Researcher: Which surface of the target does the binder cover?

Modeller: A patch of strands and loops on a ChrR-like cupin domain-containing protein from unclassified Candidatus Rokubacteria, with acidic, basic and hydrophobic side chains close together. The structures and binding effects discussed here are all computed, and none is measured.

Researcher: The target sequence is: MIPAPVSLFVNAGDVAWTERRPGVSLKVLWEDPDGRHKAMLMRYAPGATIPRHRHLGDEQIFVLEGSVADDTGVCTAGNYARRPPGCLHSVVSETGALVFAVTSGPTEVL

The starting binder, a nanobody, is: DVQLQESGGGLVQAGGSLRLSCAASGSTVSDLDIGWWRQAPGKEREFVARISFAGITFLADSVKGRFTISIDSAENTLALQMNRLKPEDTAVYYCFASDDGEYWGQGTQVTVSS

Backbone model:
């Protein structure tokens, strides 16, 4: 029998950072069992980049500190960006950033 | 980049056991979010088990208590131990990994006879 769902509370300080590429680290705050959906914090060092990639699912971000940019715009602290499935871009954070992200699929590096 | 090769499928009687293996090349399995999905004839592919890159294991409710997922770091392989097999477990089992992309193996057939 599956128990009734309740809120999940996570202290982000209890979750370790994992560096996934130079200057870009993440903490997974929550993920579903099959890994299709995740909520995470991402940390960019100043000047860090994510190379050209395609989102295979939806990604929604909220910038908590600093900024992230691609060739179509900049998302600064207090603001939101959405990468719909199929979105193809590279990302840079000149200042560094702390970002909350929710994803419904992985990315594909080109 | 990452290439996945399944082995260990076959025909087994209900109640029996089978161990699937997935060999990875191009990456270390412990650095991947890696697991197993299966597809029965006429059905959509469904999640079976995975190990996240943080080392957390997840199992579908339908296989909890019967299947175990593990990594062999020395051989760079992912294993799925399947016990108390049922005819409903009959499917093609696919190794799946994600990192900088989605990677699928070609699949291995598991057939559970009653």
């Amino acid at each position: 029998m599956i128990p009734a769902p309740v809120s999940l509370f996570v202290n982000a300080g209890d979750v370790a950072w994992t560096e996934r590429r130079p200057g870009v680290s993440l903490k997974v705050l929550w993920e579903d069992p099959d890994g299709r959906h995740k909520a995470m914090l991402m940390r960019y060092a100043p000047g860090a980049t994510i190379p050209r990639h395609r989102h295979l699912g939806d990604e929604q971000i909220f910038v908590l500190e600093g900024s992230v940019a691609d060739d179509t715009g900049v998302c600064t602290a207090g603001n939101y960006a959405r990468r719909p499935p199929g979105c193809l871009h590279s990302v840079v954070s000149e200042t560094g950033a702390l970002v909350f992200a929710v994803t419904s699929g992985p990315t594909e590096v080109l | 980049d990452v290439q996945l090769q399944e082995s260990g499928g076959g025909l087994v009687q209900a109640g029996g056991s089978l161990r699937l293996s997935c060999a990875a090349s191009g990456s270390t399995v412990s650095d991947l979010d890696i697991g197993w999905w299966r597809q029965a004839p006429g059905k959509e592919r469904e999640f079976v088990a995975r190990i996240s890159f943080a080392g957390i294991t997840f199992l579908a409710d339908s296989v909890k208590g019967r299947f175990t997922i593990s990594i062999d770091s020395a051989e760079n392989t992912l294993a799925l131990q399947m016990n108390r097999l049922k005819p409903e477990d009959t499917a093609v089992y696919y190794c799946f990994a994600s990192d900088d992309g989605e990677y699928w193996g070609q699949g291995t057939q598991v057939t559970v006879s009653s």

Residues are numbered sequentially along each chain, with no antibody scheme. How do the two meet?

Modeller: In CDR1, the binder's Asp33 pairs with target Lys38. In CDR2, Arg50 pairs with target Glu31, while Phe53 and Phe58 lie against the target's surface. Framework residues Trp37 and Phe47 cover the target loop from Pro33 to Arg36. In CDR3, Asp99 and Asp100 pair with target Arg20 and Arg21. Each variant makes swaps in the template, meaning the best binder so far.

Researcher: What does Asp100→Leu/Glu102→Asp do in CDR3?

Modeller: It is predicted to improve binding and becomes the template. Position 100 gives up its salt bridge with target Arg21, but leucine settles against Ile50, Pro51 and His53 as well as Val109. The binder's Asp102 gains a salt bridge with target Arg36. Burying a hydrophobic side chain and forming a new charge pair could both help.

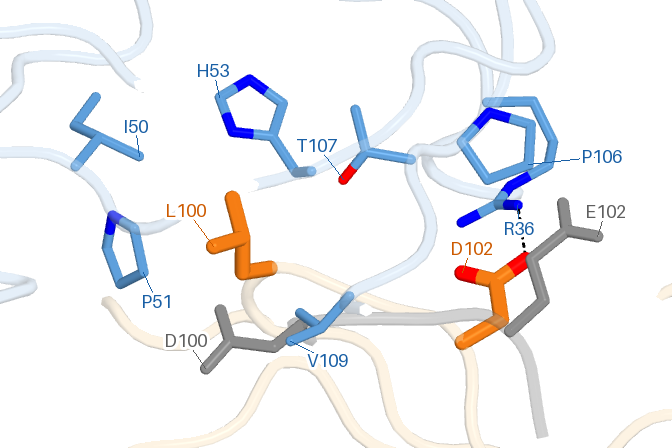
Asp100→Leu/Glu102→Asp near target Arg36, Ile50, His53 and Val109, with old side chains gray, new ones orange and target residues blue. Only one of the repeated predictions is pictured each time, with dashes for its possible hydrogen bonds; the discussion ignores those that don't recur across predictions.

Researcher: And Ser98→Ala/Gly101→Thr, in the same loop?

Modeller: That ranks lower. Both original residues only graze the target. Threonine now reaches target His53, while the binder's Leu100 loses touch with His53 and Pro51, so the added bulk may displace a more useful neighbor.

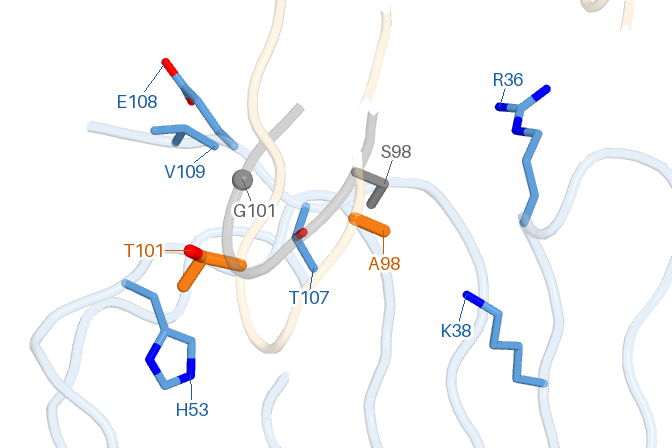
Ser98→Ala/Gly101→Thr with target Lys38, His53 and Thr107.

Researcher: How does Arg50→Thr/Gly101→Asn fare?

Modeller: It ranks far lower, and the binder cannot be placed reliably. In the template, Arg50 forms a salt bridge with target Glu31 and hydrogen bonds to the backbone of Asp32 and Pro33. Threonine lacks the reach and charge for this, though the glycine swap may also contribute.

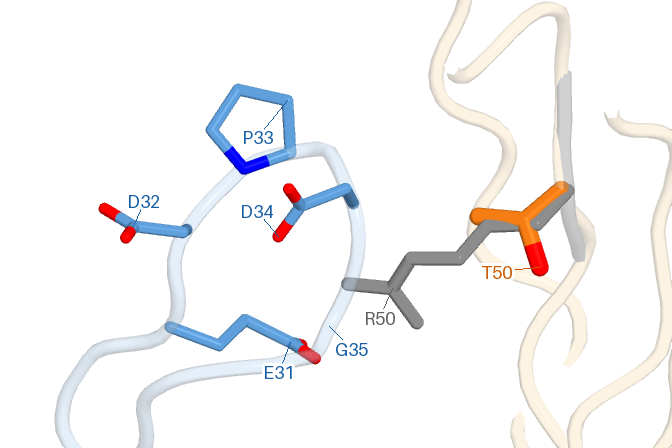
Arg50→Thr laid onto the template's pose, beside target Glu31, Asp32 and Pro33.

Researcher: What about Phe53→Leu/Phe58→Tyr/Leu100→Asp?

Modeller: It is predicted to bind much more weakly. The binder's Phe53 spans target Thr18, Arg20, Leu26 and Val28, whereas leucine makes no lasting contact. Asp100 lets go of target Ile50, Pro51 and His53. Tyr58 adds a hydrogen bond to target Glu31, apparently too little to offset the lost packing.

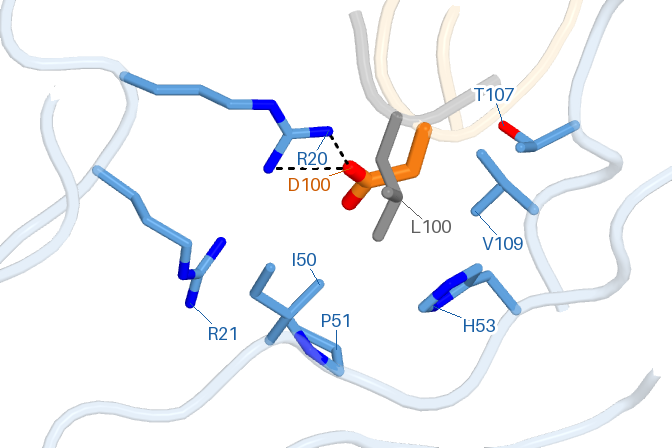
Leu100→Asp with target Ile50, Pro51, His53 and Val109.

Researcher: Suppose CDR2 takes Arg50→Tyr/Phe58→Tyr.

Modeller: The pair is computed to be strongly unfavorable, leaving the binding pose uncertain. Tyrosine can donate a hydrogen bond, but cannot replace arginine's charge against target Glu31. Tyr58 is compatible with a defined pose in the previous variant, which makes position 50 the likelier cause.

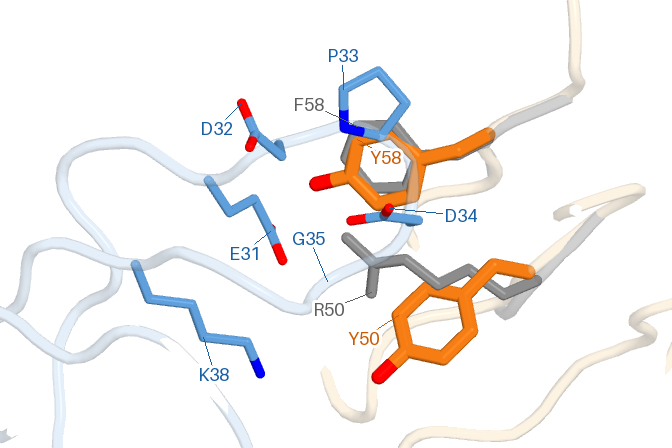
Arg50→Tyr/Phe58→Tyr laid onto the template's pose, near target Glu31 and Pro33.

Researcher: What happens with Arg50→His/Phe96→Trp/Gly101→Phe?

Modeller: This is a far poorer predicted binder, with no dependable placement. Histidine is shorter than arginine and mostly neutral. In CDR3, Phe96, which rests on target Arg36, grows larger, and a ring replaces the glycine near target Thr107. Lost charge or crowding could be responsible.

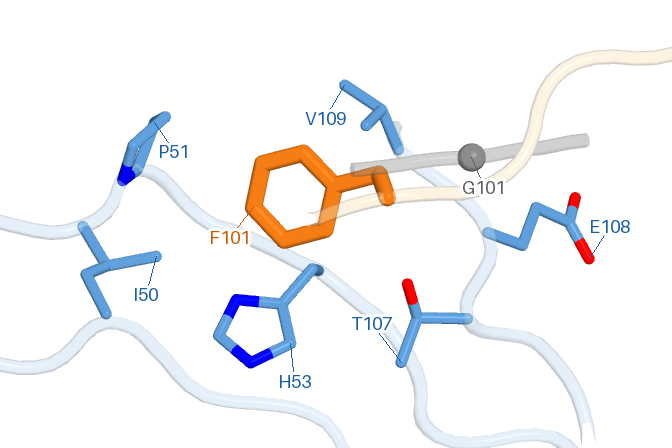
Gly101→Phe with target His53, Thr107, Glu108 and Val109.

Researcher: And Asp31→Ser/Ser52→Asn/Ala54→Ser, across CDR1 and CDR2?

Modeller: That is predicted to bind more tightly, and all the swaps carry forward. The binder's Ser52 only skims target Glu31, whereas the longer asparagine lies against it and forms a hydrogen bond. Position 31 keeps its backbone hydrogen bond to target Arg20, and position 54 still just brushes target Thr18. Asn52 offers the visible explanation, but is not tested alone.

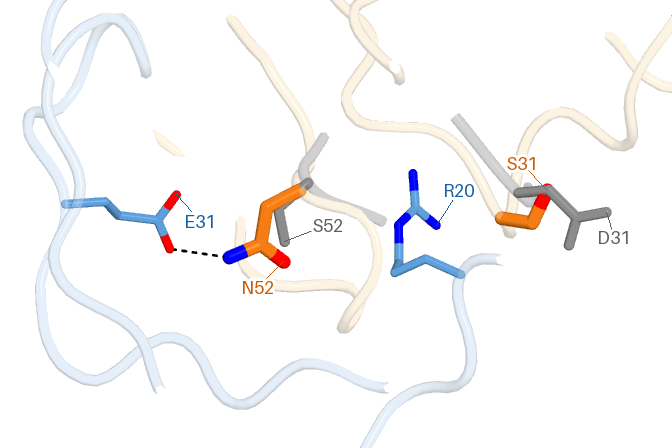
Asp31→Ser/Ser52→Asn with target Arg20 and Glu31.

Researcher: Where does Ser31→Ile/Asp99→Glu/Asp102→Tyr land?

Modeller: It ranks far below the new template. Ile31 keeps the backbone bond, but Glu99 loses the salt bridge with target Arg20, and Tyr102 exchanges the one with Arg36 for contact with Leu56. The binder's Leu100 also leaves target Ile50, Pro51 and His53, suggesting that CDR3 as a whole fits less well.

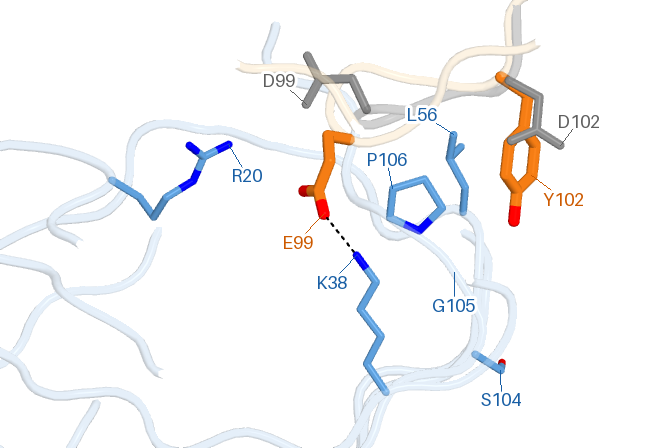
Asp99→Glu/Asp102→Tyr, with the old binder laid onto the new pose, near target Arg20, Leu56 and Pro106.

Researcher: What comes of Phe58→Leu/Phe96→Trp/Asp99→Pro?

Modeller: It is predicted to impair binding severely, and no trustworthy pose emerges. The swaps remove the ring lying on target Glu31 and Pro33, enlarge a residue near Arg36, and take away the acid paired with Arg20. Proline also restricts the backbone. Their effects cannot be separated.

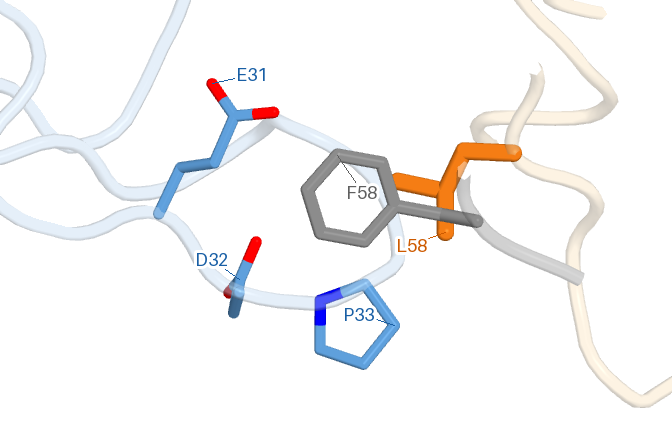
Phe58→Leu beside target Glu31, Asp32 and Pro33.

Researcher: How about Phe53→Ile/Phe58→Leu?

Modeller: The computed effect is strongly unfavorable, again without a reliable pose. Both positions stay hydrophobic, so that alone seems insufficient. Flat rings probably cover the target's Leu26, Val28 and Pro33 better than smaller, branched side chains do.

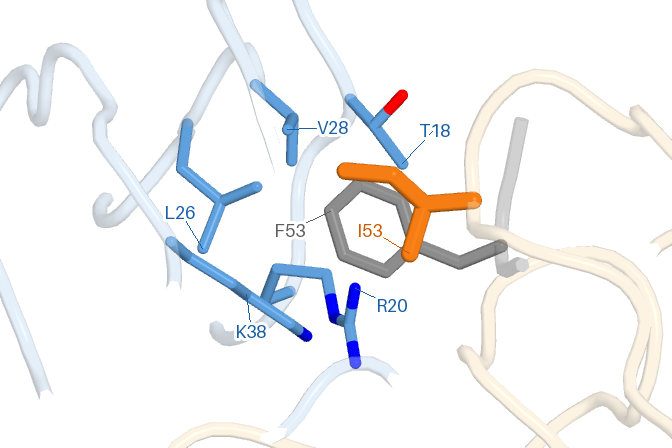
Phe53→Ile with target Thr18, Arg20, Leu26 and Val28.

Researcher: And Asp33→Glu/Phe53→Leu/Ser54→Thr?

Modeller: A much poorer predicted binder. Glu33 preserves the salt bridge with target Lys38, and Thr54 remains peripheral. Leu53 reaches target Thr18 and Arg20 but misses Leu26 and Val28, which again points to the missing ring. The binder's Ser31 also loses its bond to target Arg20, and Asp99 trades its salt bridge there for a backbone hydrogen bond.

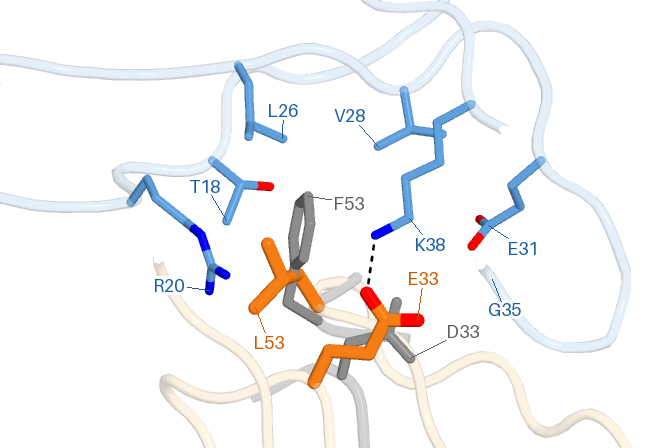
Asp33→Glu/Phe53→Leu with target Leu26, Val28 and Lys38.

Researcher: Back in CDR3, what does Leu100→Val/Asp102→Glu do?

Modeller: It is expected to bind far more weakly, although both swaps are conservative. Valine touches target Arg21 and Val109 but falls short of Ile50, Pro51 and His53. Glu102 fails to pair with target Arg36, and Asp99 loses its salt bridge with Arg20. Side-chain length seems to matter here as well as chemistry.

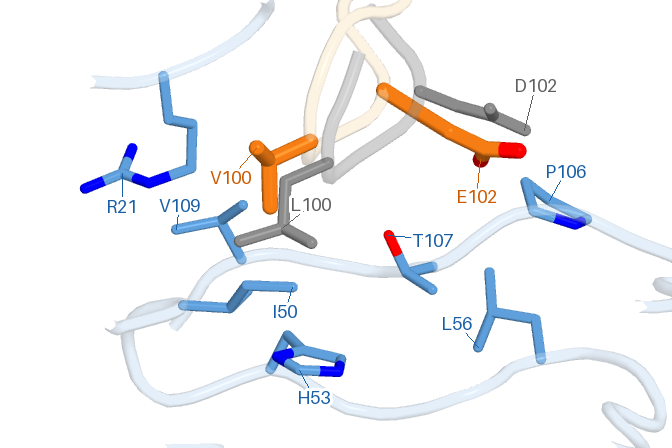
Leu100→Val/Asp102→Glu with target Ile50, His53, Pro106 and Val109.

Researcher: What is the prediction for Arg50→Asp/Phe58→Ile?

Modeller: It ranks much lower, with the binder's position unresolved. Aspartate would bring a negative charge toward the target's acidic Glu31, Asp32 and Asp34, plausibly turning attraction into repulsion. The ring over target Pro33 disappears too.

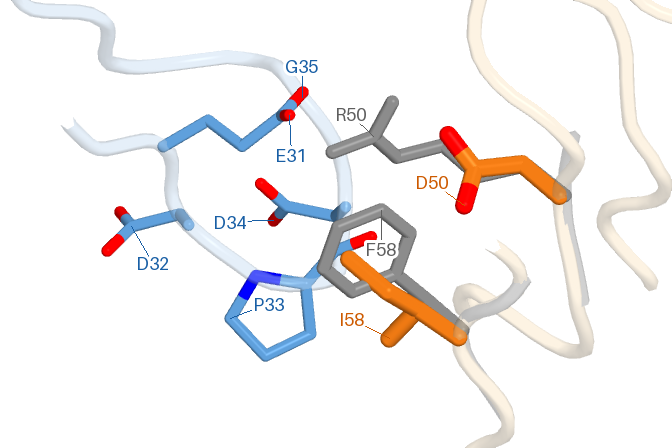
Arg50→Asp/Phe58→Ile laid onto the template's pose, beside target Glu31, Pro33 and Asp34.

Researcher: And for Asp99→Glu/Leu100→Arg?

Modeller: Predicted binding is greatly impaired. Glu99 once more fails to keep the salt bridge with target Arg20. Arg100 holds on to target Val109, but abandons Ile50, Pro51 and His53 and puts a positive charge near Arg21. New backbone hydrogen bonds to target Thr107 and Val109 apparently do not compensate.

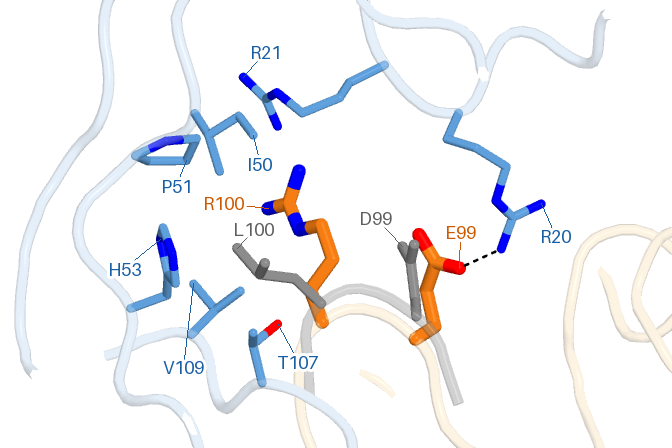
Asp99→Glu/Leu100→Arg with target Arg20, Arg21, Ile50 and Val109.

Researcher: How does Arg50→Gln/Asp102→Ser compare?

Modeller: It is computed to be highly unfavorable, and its docking is uncertain. Both replacements can form hydrogen bonds, but neither is charged, so the salt bridges with target Glu31 and Arg36 cannot survive. Polarity alone seems inadequate at one or both sites.

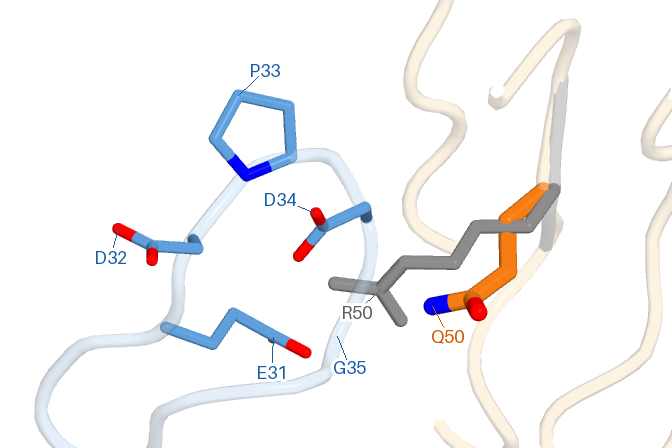
Arg50→Gln laid onto the template's pose, near target Glu31, Asp32 and Pro33.

Researcher: What about Val29→Ala/Phe96→Val?

Modeller: This is a better predicted binder and takes over as the template. Position 29 in CDR1 makes no lasting target contact either way, and Val96 gives up what is by now only a faint touch on target Arg36. The binder's Asn52 and Asp102 even lose some packing. The contacts do not explain the gain.

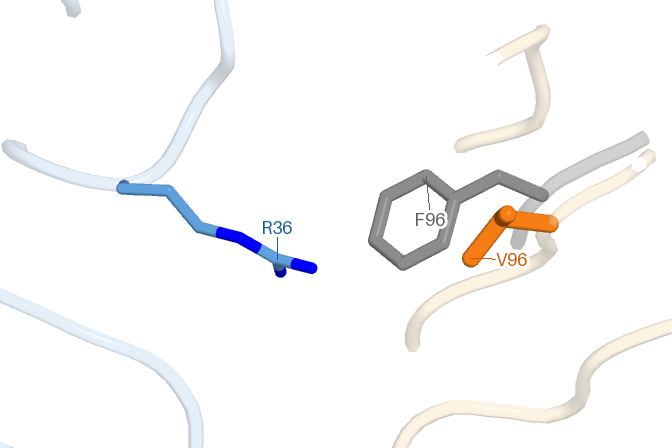
Phe96→Val near target Arg36.

Researcher: And Ser31→Asp/Leu100→Glu?

Modeller: It is predicted to bind more weakly. Asp31 keeps the backbone bond to target Arg20. Glu100 forms a salt bridge with target Arg21, but Asp99, which pairs with Arg21 in this template, loses its own. The variant thus appears to exchange one charge pair for another while giving up leucine's contact with target Ile50, Pro51 and His53.

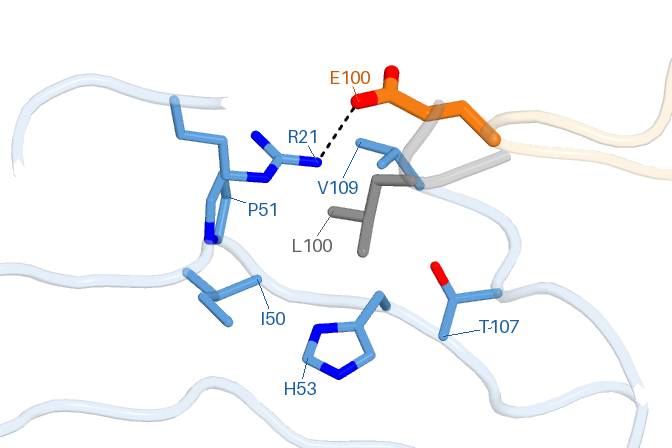
Leu100→Glu with target Arg21, Ile50, Pro51 and His53.

Researcher: What does Ser31→Leu/Asp33→Gln/Phe53→Tyr do?

Modeller: It ranks far lower. Leu31 loses the backbone bond to target Arg20, and neutral Gln33 cannot form the salt bridge with Lys38. Tyr53 keeps target Thr18 and Leu26 but loses Arg20 and Val28. Farther away, the binder's Leu100 slips from target Pro51, His53 and Thr107. The losses are too widespread to pin on one swap.

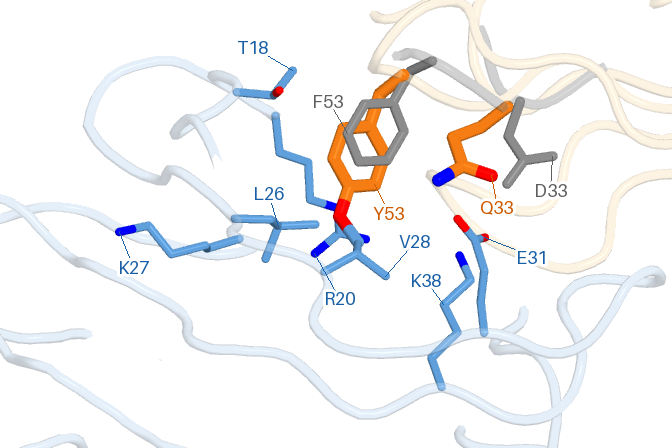
Asp33→Gln/Phe53→Tyr with target Arg20, Leu26, Val28 and Lys38.

Researcher: Which design is best overall?

Modeller: The one carrying Val29→Ala/Asp31→Ser/Ser52→Asn/Ala54→Ser/Phe96→Val/Asp100→Leu/Glu102→Asp. It ranks far above the start, and its interface is predicted with confidence.

Its sequence is: DVQLQESGGGLVQAGGSLRLSCAASGSTASSLDIGWWRQAPGKEREFVARINFSGITFLADSVKGRFTISIDSAENTLALQMNRLKPEDTAVYYCVASDLGDYWGQGTQVTVSS

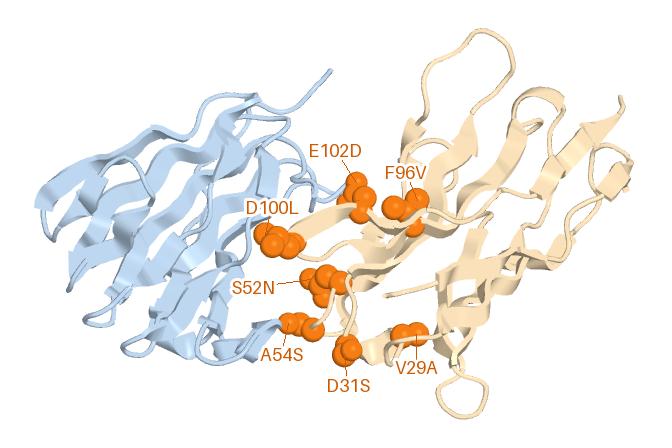
The final complex, with the target pale blue, the binder pale orange and side chains that differ from the start as orange spheres.

Researcher: So what does this target want from a binder?

Modeller: The predictions favor matched charges interspersed with well-fitted hydrophobic side chains. The target's acidic stretch around Glu31 suits the binder's Arg50, with Asn52 as a further hydrogen-bond partner. Its basic residues suit short acids: binder Asp33 for Lys38, Asp99 for Arg20 or Arg21, and Asp102 for Arg36.

For packing, they favor binder Phe53 over target Leu26 and Val28, a ring at binder position 58 over Pro33, and Leu100 against Ile50, Pro51, His53 and Val109. The framework's Trp37 and Phe47 also cover the target, though neither is varied.

Because swaps come in groups, each individual preference is an inference. With that limit, the predictions argue against replacing the binder's Arg50 or Phe53, lengthening Asp99 or Asp102, making position 100 shorter or charged, and adding bulk at Gly101.